Minibinder variants against an Actinomycetes carrier domain-containing protein

Target, a carrier domain-containing protein from Actinomycetes: MSELTTETPQPATAEVIEWLRGRVAAQTGRAAEEIAPDVPLNNYGLDSVYVLGLCAEIEDHYGIEVEPTIMWDNTSLAPLADALLPLIAAR

Starting minibinder, 86 residues: SPLSADAIVEHVRRRLLRSLENAPYFARYIDRMLASGYSSEEILRWIFFAFDIDPERFLSNSDEGEQERLLERIREMVKEIIRANQ

Computed backbone of the complex, before any changes:
Amino acid sequence: MSELTTETPQPATAEVIEWLRGRVAAQTGRAAEEIAPDVPLNNYGLDSVYVLGLCAEIEDHYGIEVEPTIMWDNTSLAPLADALLPLIAAR
Amino acid sequence: SPLSADAIVEHVRRRLLRSLENAPYFARYIDRMLASGYSSEEILRWIFFAFDIDPERFLSNSDEGEQERLLERIREMVKEIIRANQ
Repeated sequence: MSELTTETPQPATAEVIEWLRGRVAAQTGRAAEEIAPDVPLNNYGLDSVYVLGLCAEIEDHYGIEVEPTIMWDNTSLAPLADALLPLIAAR
Repeated sequence: SPLSADAIVEHVRRRLLRSLENAPYFARYIDRMLASGYSSEEILRWIFFAFDIDPERFLSNSDEGEQERLLERIREMVKEIIRANQ
């Protein structure tokens, strides 16, 4: 099975992390390399209102719905990406 | 120490006015939670988390009617902010 349609591609976990890292880097003015995927976002000075906006960007980017409470359980980028993958797959 | 509904609305207003781009997203999530059947208490807990308000400073001192009224005040305030900044 080597042929897949690309109309609804499933990204790898690393691709999701890199996209999220880019958003955080842009918001904080930091280089992407400074954004560690296992460090809670509030350690970069990002408040809860930014996190709400990030969830909305995720929805718009991947065409999915994200529970607004997802960040209660997933405070850094790696676990957040892991939680997003099933939602992206099911779109 | 208890917080009044007036203090909560003003706190949320001030935070949203500093981050106007997020007001439509905030409204989107409240509307979605209402459509999904969340109670006023559940929605207020989410709001309080988002705005760094200890929920026990209001919820432990309020009944369901007061909670419903606060939620509606917040919803109306958010609509006013969005409308004024179009």

The target site is a hydrophobic patch that includes Val49, Leu52, Ala56, Pro68 and Trp72, with an acidic edge formed by Glu59, Asp60, Glu65 and Glu67. The binder covers it mainly with helices 2 and 3. All structures and binding outcomes here are computed, not measured. Each round alters the parent sequence, meaning the best design up to that point, and all changes are in the binder.

Round 1. Phe26Val and Asp52Asn together leave predicted binding about the same, so the parent sequence stays. In helix 2, valine rests against target Leu52 as the phenylalanine does, which suggests that a smaller hydrophobic side chain can serve here. Binder loop residue 52 loses only a marginal contact with target Ser48.

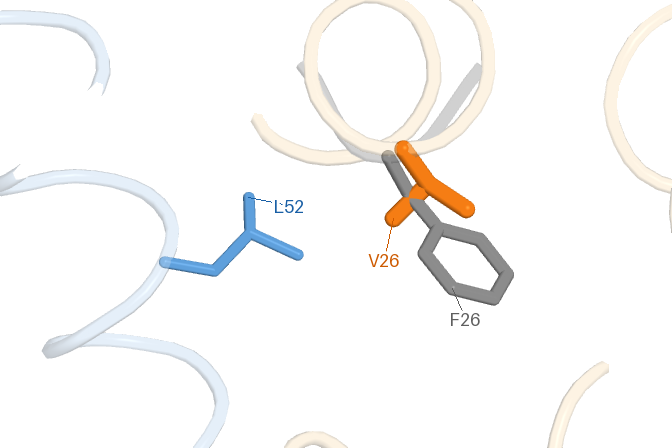
Phe26Val beside target Leu52, with the old side chain in gray, the new one in orange and the target in blue. Only one of the repeated predictions is pictured each time, with dashes for its possible hydrogen bonds; the discussion ignores those that don't recur across predictions.

Round 2. Arg15Lys with Asn22Val is level with the parent sequence by the score and is not kept. Position 15, in helix 1, trades a salt bridge to target Asp47 for contact with target Val49. Val22, in helix 2, keeps target Val49 and adds Leu52, while binder Phe26 loses its own contact with that leucine. These shifts may cancel out.

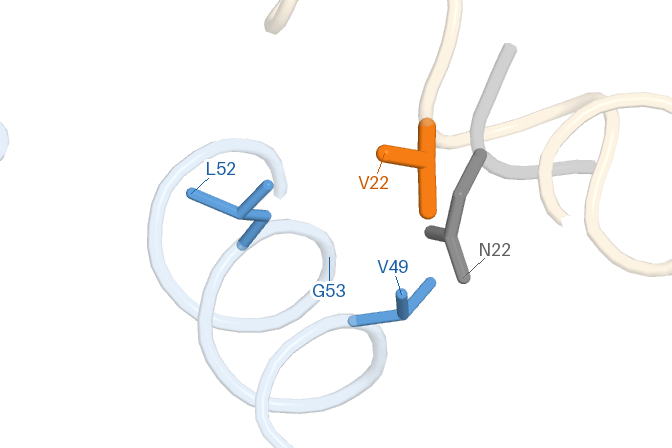
Asn22Val with target Val49, Leu52 and Gly53.

Round 3. Arg28Asn and Phe49Gln bring no clear predicted gain or loss, and neither is retained. Helix 2 gives up the salt bridges from Arg28 to target Glu59 and Asp60, so these appear dispensable. In helix 3, glutamine takes over the phenylalanine's contact with target Trp72.

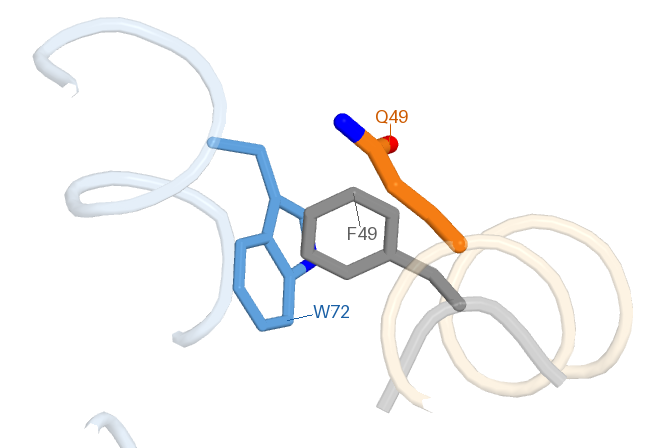
Phe49Gln next to target Trp72.

Round 4. With Tyr25His alone, predicted binding is essentially unchanged, and the parent sequence stands. The smaller ring in helix 2 still meets target Ala56 but no longer reaches Gly53, a contact that seems to matter little.

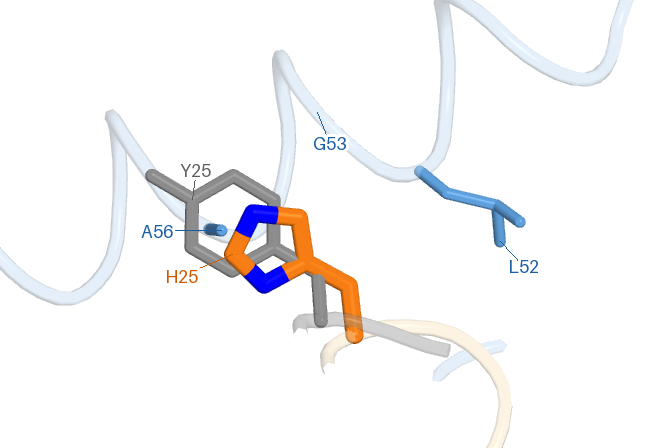
Tyr25His with target Leu52, Gly53 and Ala56.

Round 5. Arg15Leu plus Tyr29Asp is about even by the score and is set aside. Leu15 cannot form the salt bridge to target Asp47. Tyr29, in helix 2, touches target Leu52, Cys55, Ala56, Glu59 and Pro68, whereas aspartate keeps only Pro68. New helix 3 contacts with target Met71 and Trp72 may compensate, but the contacts do not fully explain this tolerance.

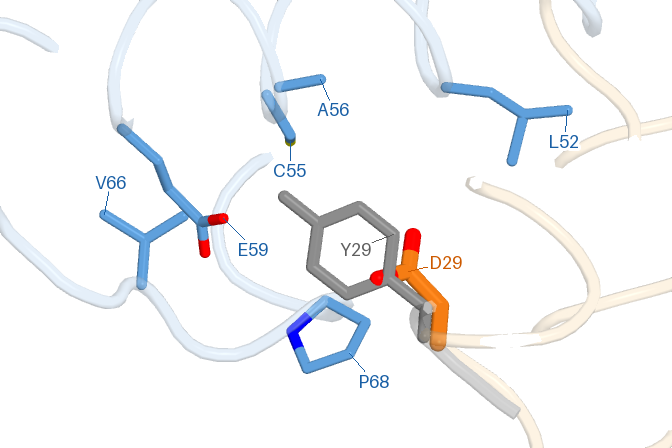
Tyr29Asp among target Leu52, Cys55, Ala56, Glu59 and Pro68.

Round 6. Arg32Asn is predicted to impair binding and is dropped. Arg32, in helix 2, forms a salt bridge with target Glu59 and lies against Glu65. The variant cannot be placed reliably on the target, so its contacts are unknown, but a short, neutral amide is probably a poor substitute for a long cation at this acidic edge.

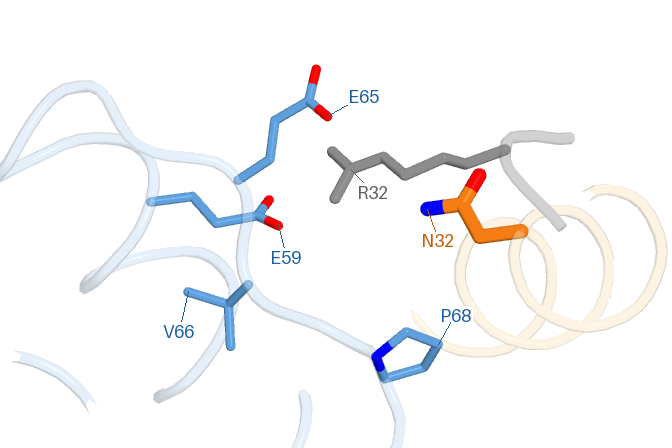
Arg32Asn with target Glu59, Glu65, Val66 and Pro68.

Round 7. Phe26Asp gives a predicted loss and is also dropped. No dependable model of the complex emerges. Since Phe26 sits against target Leu52, and valine is tolerated in round 1, the likely cost is placing a carboxylate on a hydrophobic surface.

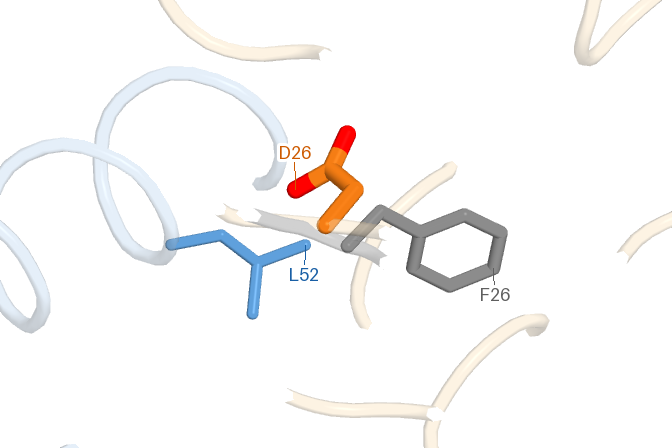
Phe26Asp beside target Leu52.

Round 8. Tyr25His, Arg28Tyr and Phe49Trp together are predicted to improve binding, and all three enter the parent sequence. Where Phe49 reaches only target Trp72, the larger indole also covers Val51 and Met71. His25 keeps target Ala56, and Tyr28 merely grazes target Glu59 in place of the arginine's salt bridges. The wider hydrophobic contact of Trp49 is a plausible reason, although this round does not isolate it.

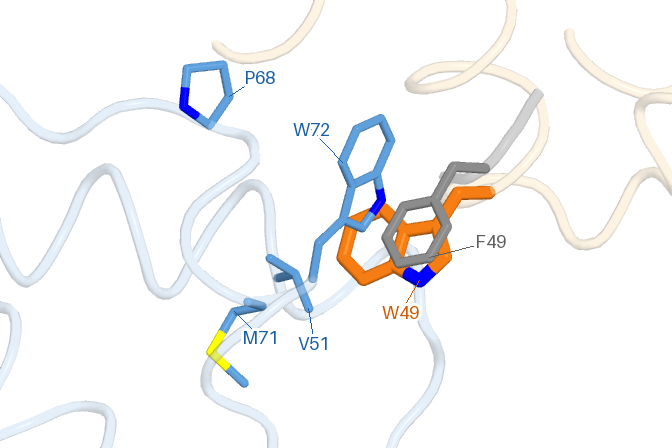
Phe49Trp with target Val51, Pro68, Met71 and Trp72.

Round 9. Arg32Glu, Tyr38Trp and Phe51Leu produce a large predicted loss and are discarded. In the parent sequence, Arg32 now pairs with target Glu59 and Glu65 and hydrogen bonds to the Val66 backbone. Glutamate instead puts a negative charge near target Glu65. Loop residue 38 exchanges a hydrogen bond to target Glu67 for contact with Thr69, and Leu51, in helix 3, retains little of the phenylalanine's packing against target Val49. Charge repulsion probably contributes, though all three changes may share the cost.

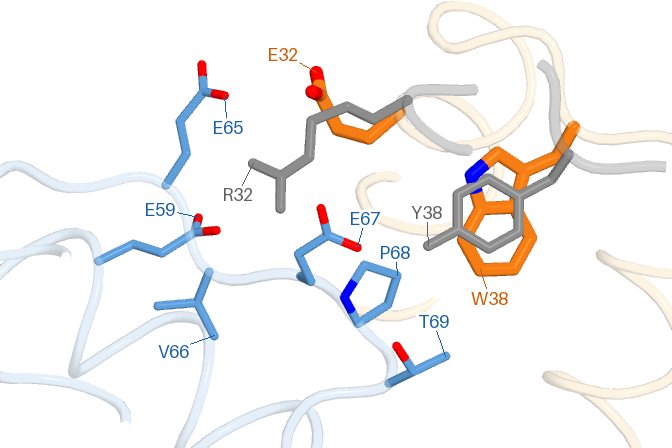
Arg32Glu and Tyr38Trp with target Glu59, Glu65, Val66, Glu67 and Thr69.

Round 10. After Tyr28His, Trp46Phe and Trp49Phe, predicted binding is much weaker, so the parent sequence stays. In helix 3, Phe46 lacks the indole NH that bonds to the backbone of target Pro68, and it also loses target Thr69. Phe49 keeps target Trp72 but gives up Val51 and Met71. Position 28 remains peripheral, which points to the two smaller rings without separating their effects.

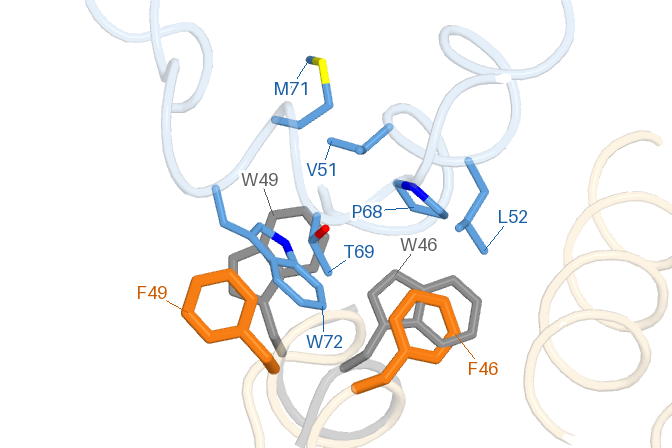
Trp46Phe and Trp49Phe with target Val51, Leu52, Pro68, Thr69, Met71 and Trp72.

Round 11. Trp49Leu with Asp52His is inferior by the score and is not kept. Leu49 makes a backbone hydrogen bond with target Trp72 but loses the indole's packing across Val51, Met71 and Trp72. His52 gains a hydrogen bond to target Ser48, apparently too little to offset the lost hydrophobic cover.

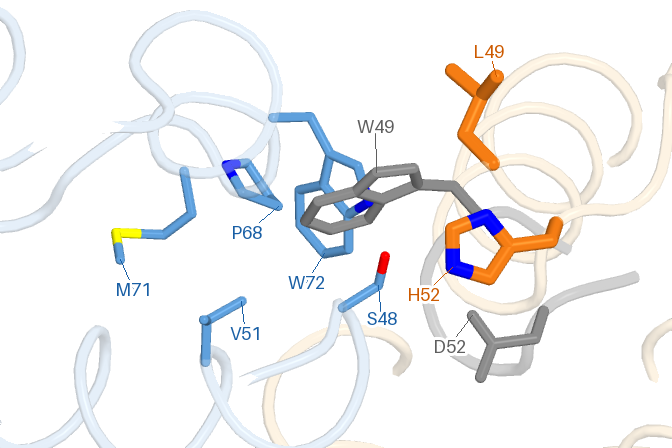
Trp49Leu and Asp52His with target Ser48, Val51, Met71 and Trp72.

Round 12. Phe26Val and Ala50Arg are predicted to impair binding greatly, and both are discarded. The bound arrangement is too uncertain to supply contacts. Ala50, in helix 3, lies just within reach of target Ser48 and Val49, where a long, charged side chain may not fit. Phe26Val is tolerated in round 1, albeit in an earlier parent sequence, so the arginine is the likelier cause.

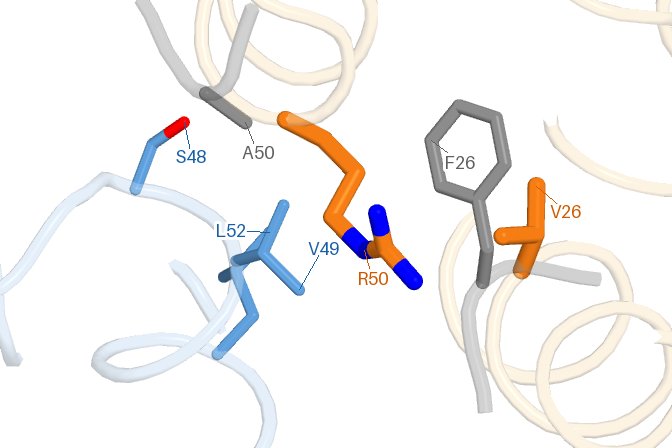
Ala50Arg and Phe26Val with target Ser48, Val49 and Leu52.

Round 13. Arg32Ala alone is far inferior by the score and is rejected. Alanine makes no lasting contact with the target, so the salt bridges to Glu59 and Glu65 and the hydrogen bond to the Val66 backbone all disappear. This single change ties the loss to position 32, in agreement with round 6.

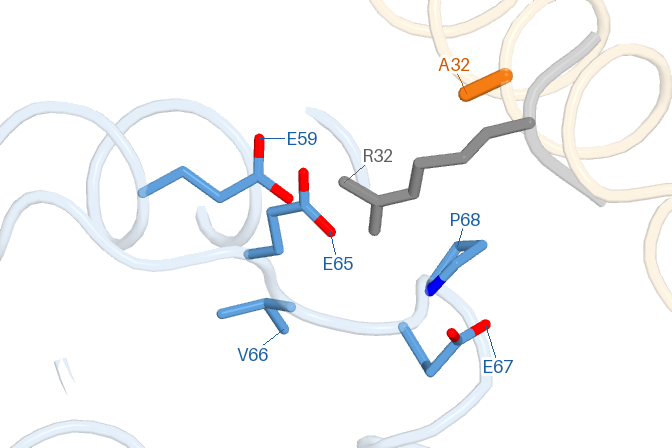
Arg32Ala facing target Glu59, Glu65, Val66, Glu67 and Pro68.

Round 14. Arg15Leu and Tyr38Asp yield a predicted gain, and both join the parent sequence. Leu15 gives up the salt bridge to target Asp47 and only brushes Ser48 and Val49. Asp38 loses the tyrosine's hydrogen bond to target Glu67 with nothing stable in its place, and binder Asn22 loses target Val49. The contacts do not explain the gain, and neither change can be credited alone.

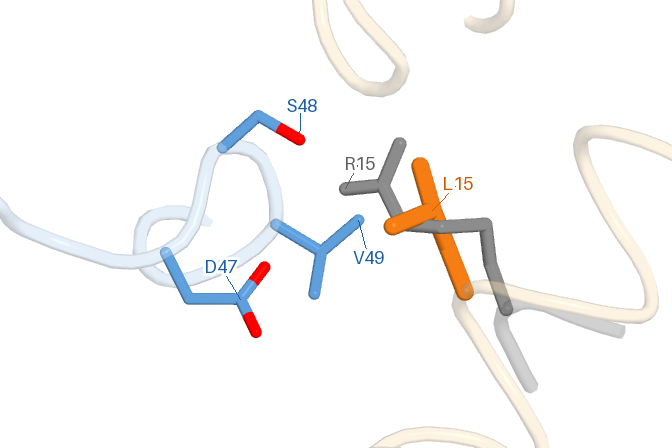
Arg15Leu with target Asp47, Ser48 and Val49.

Round 15. With Arg32Phe and Met33Leu, predicted binding is far weaker, and the pair is dropped. Leu33, in helix 2, preserves the methionine's contact with target Pro68. Phe32 lies against target Glu65, Glu67 and Pro68 but offers neither charge nor a hydrogen bond donor, which suggests that packing cannot replace the arginine's polar interactions.

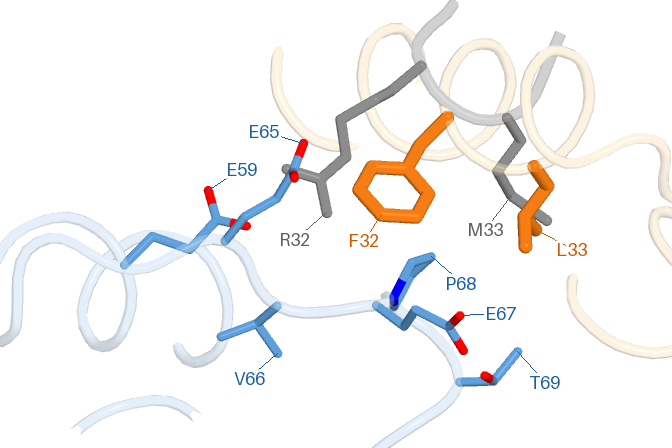
Arg32Phe and Met33Leu with target Glu59, Glu65, Val66, Glu67 and Pro68.

Round 16. Ala50Val is superior by the score and is carried forward. Alanine only skims target Ser48, Val49 and Val51, while valine nestles against Val49, Val51 and Leu52 and makes a backbone hydrogen bond with Ser48. Its extra methyl groups appear to fill a small hydrophobic space, one that would also be ill suited to the arginine of round 12.

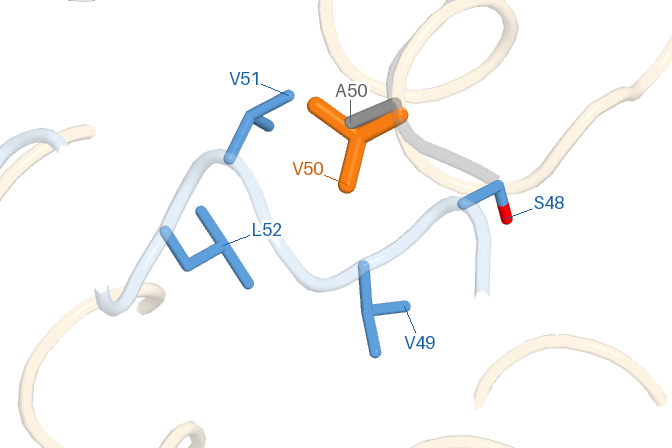
Ala50Val with target Ser48, Val49, Val51 and Leu52.

The best design overall comes from round 16 and carries Arg15Leu, Tyr25His, Arg28Tyr, Tyr38Asp, Phe49Trp and Ala50Val. Its predicted binding is far stronger than that of the starting design, and its interface is modelled with confidence.

Final sequence: SPLSADAIVEHVRRLLLRSLENAPHFAYYIDRMLASGDSSEEILRWIFWVFDIDPERFLSNSDEGEQERLLERIREMVKEIIRANQ

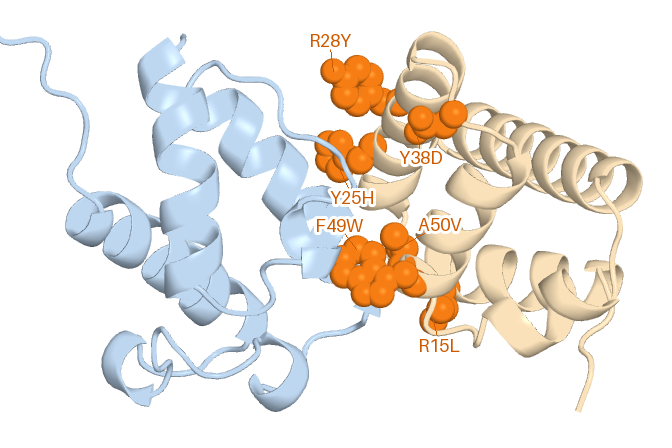
The whole final complex, with the target in pale blue, the binder in pale orange and side chains that differ from the start as orange spheres.

Against this target, the predictions favor broad hydrophobic cover from helix 3 and one well-placed positive charge on helix 2. That charge is binder Arg32, which reaches target Glu59, Glu65 and the Val66 backbone. On helix 3 they favor valine at 50, against target Val49, Val51 and Leu52. They also favor tryptophan at 46, over target Leu52, Pro68 and Thr69, and at 49, over target Val51, Met71 and Trp72, though the evidence for both comes from combined changes. Binder position 26 does best with a hydrophobic side chain against target Leu52.

Binder Tyr29 makes wide contact yet tolerates replacement in one paired change, and the salt bridges from binder positions 15 and 28 appear unnecessary. The predictions argue against replacing Arg32 with a short, acidic or aromatic residue, shrinking the two tryptophans, or putting charge into the hydrophobic patch at position 26 and probably at position 50.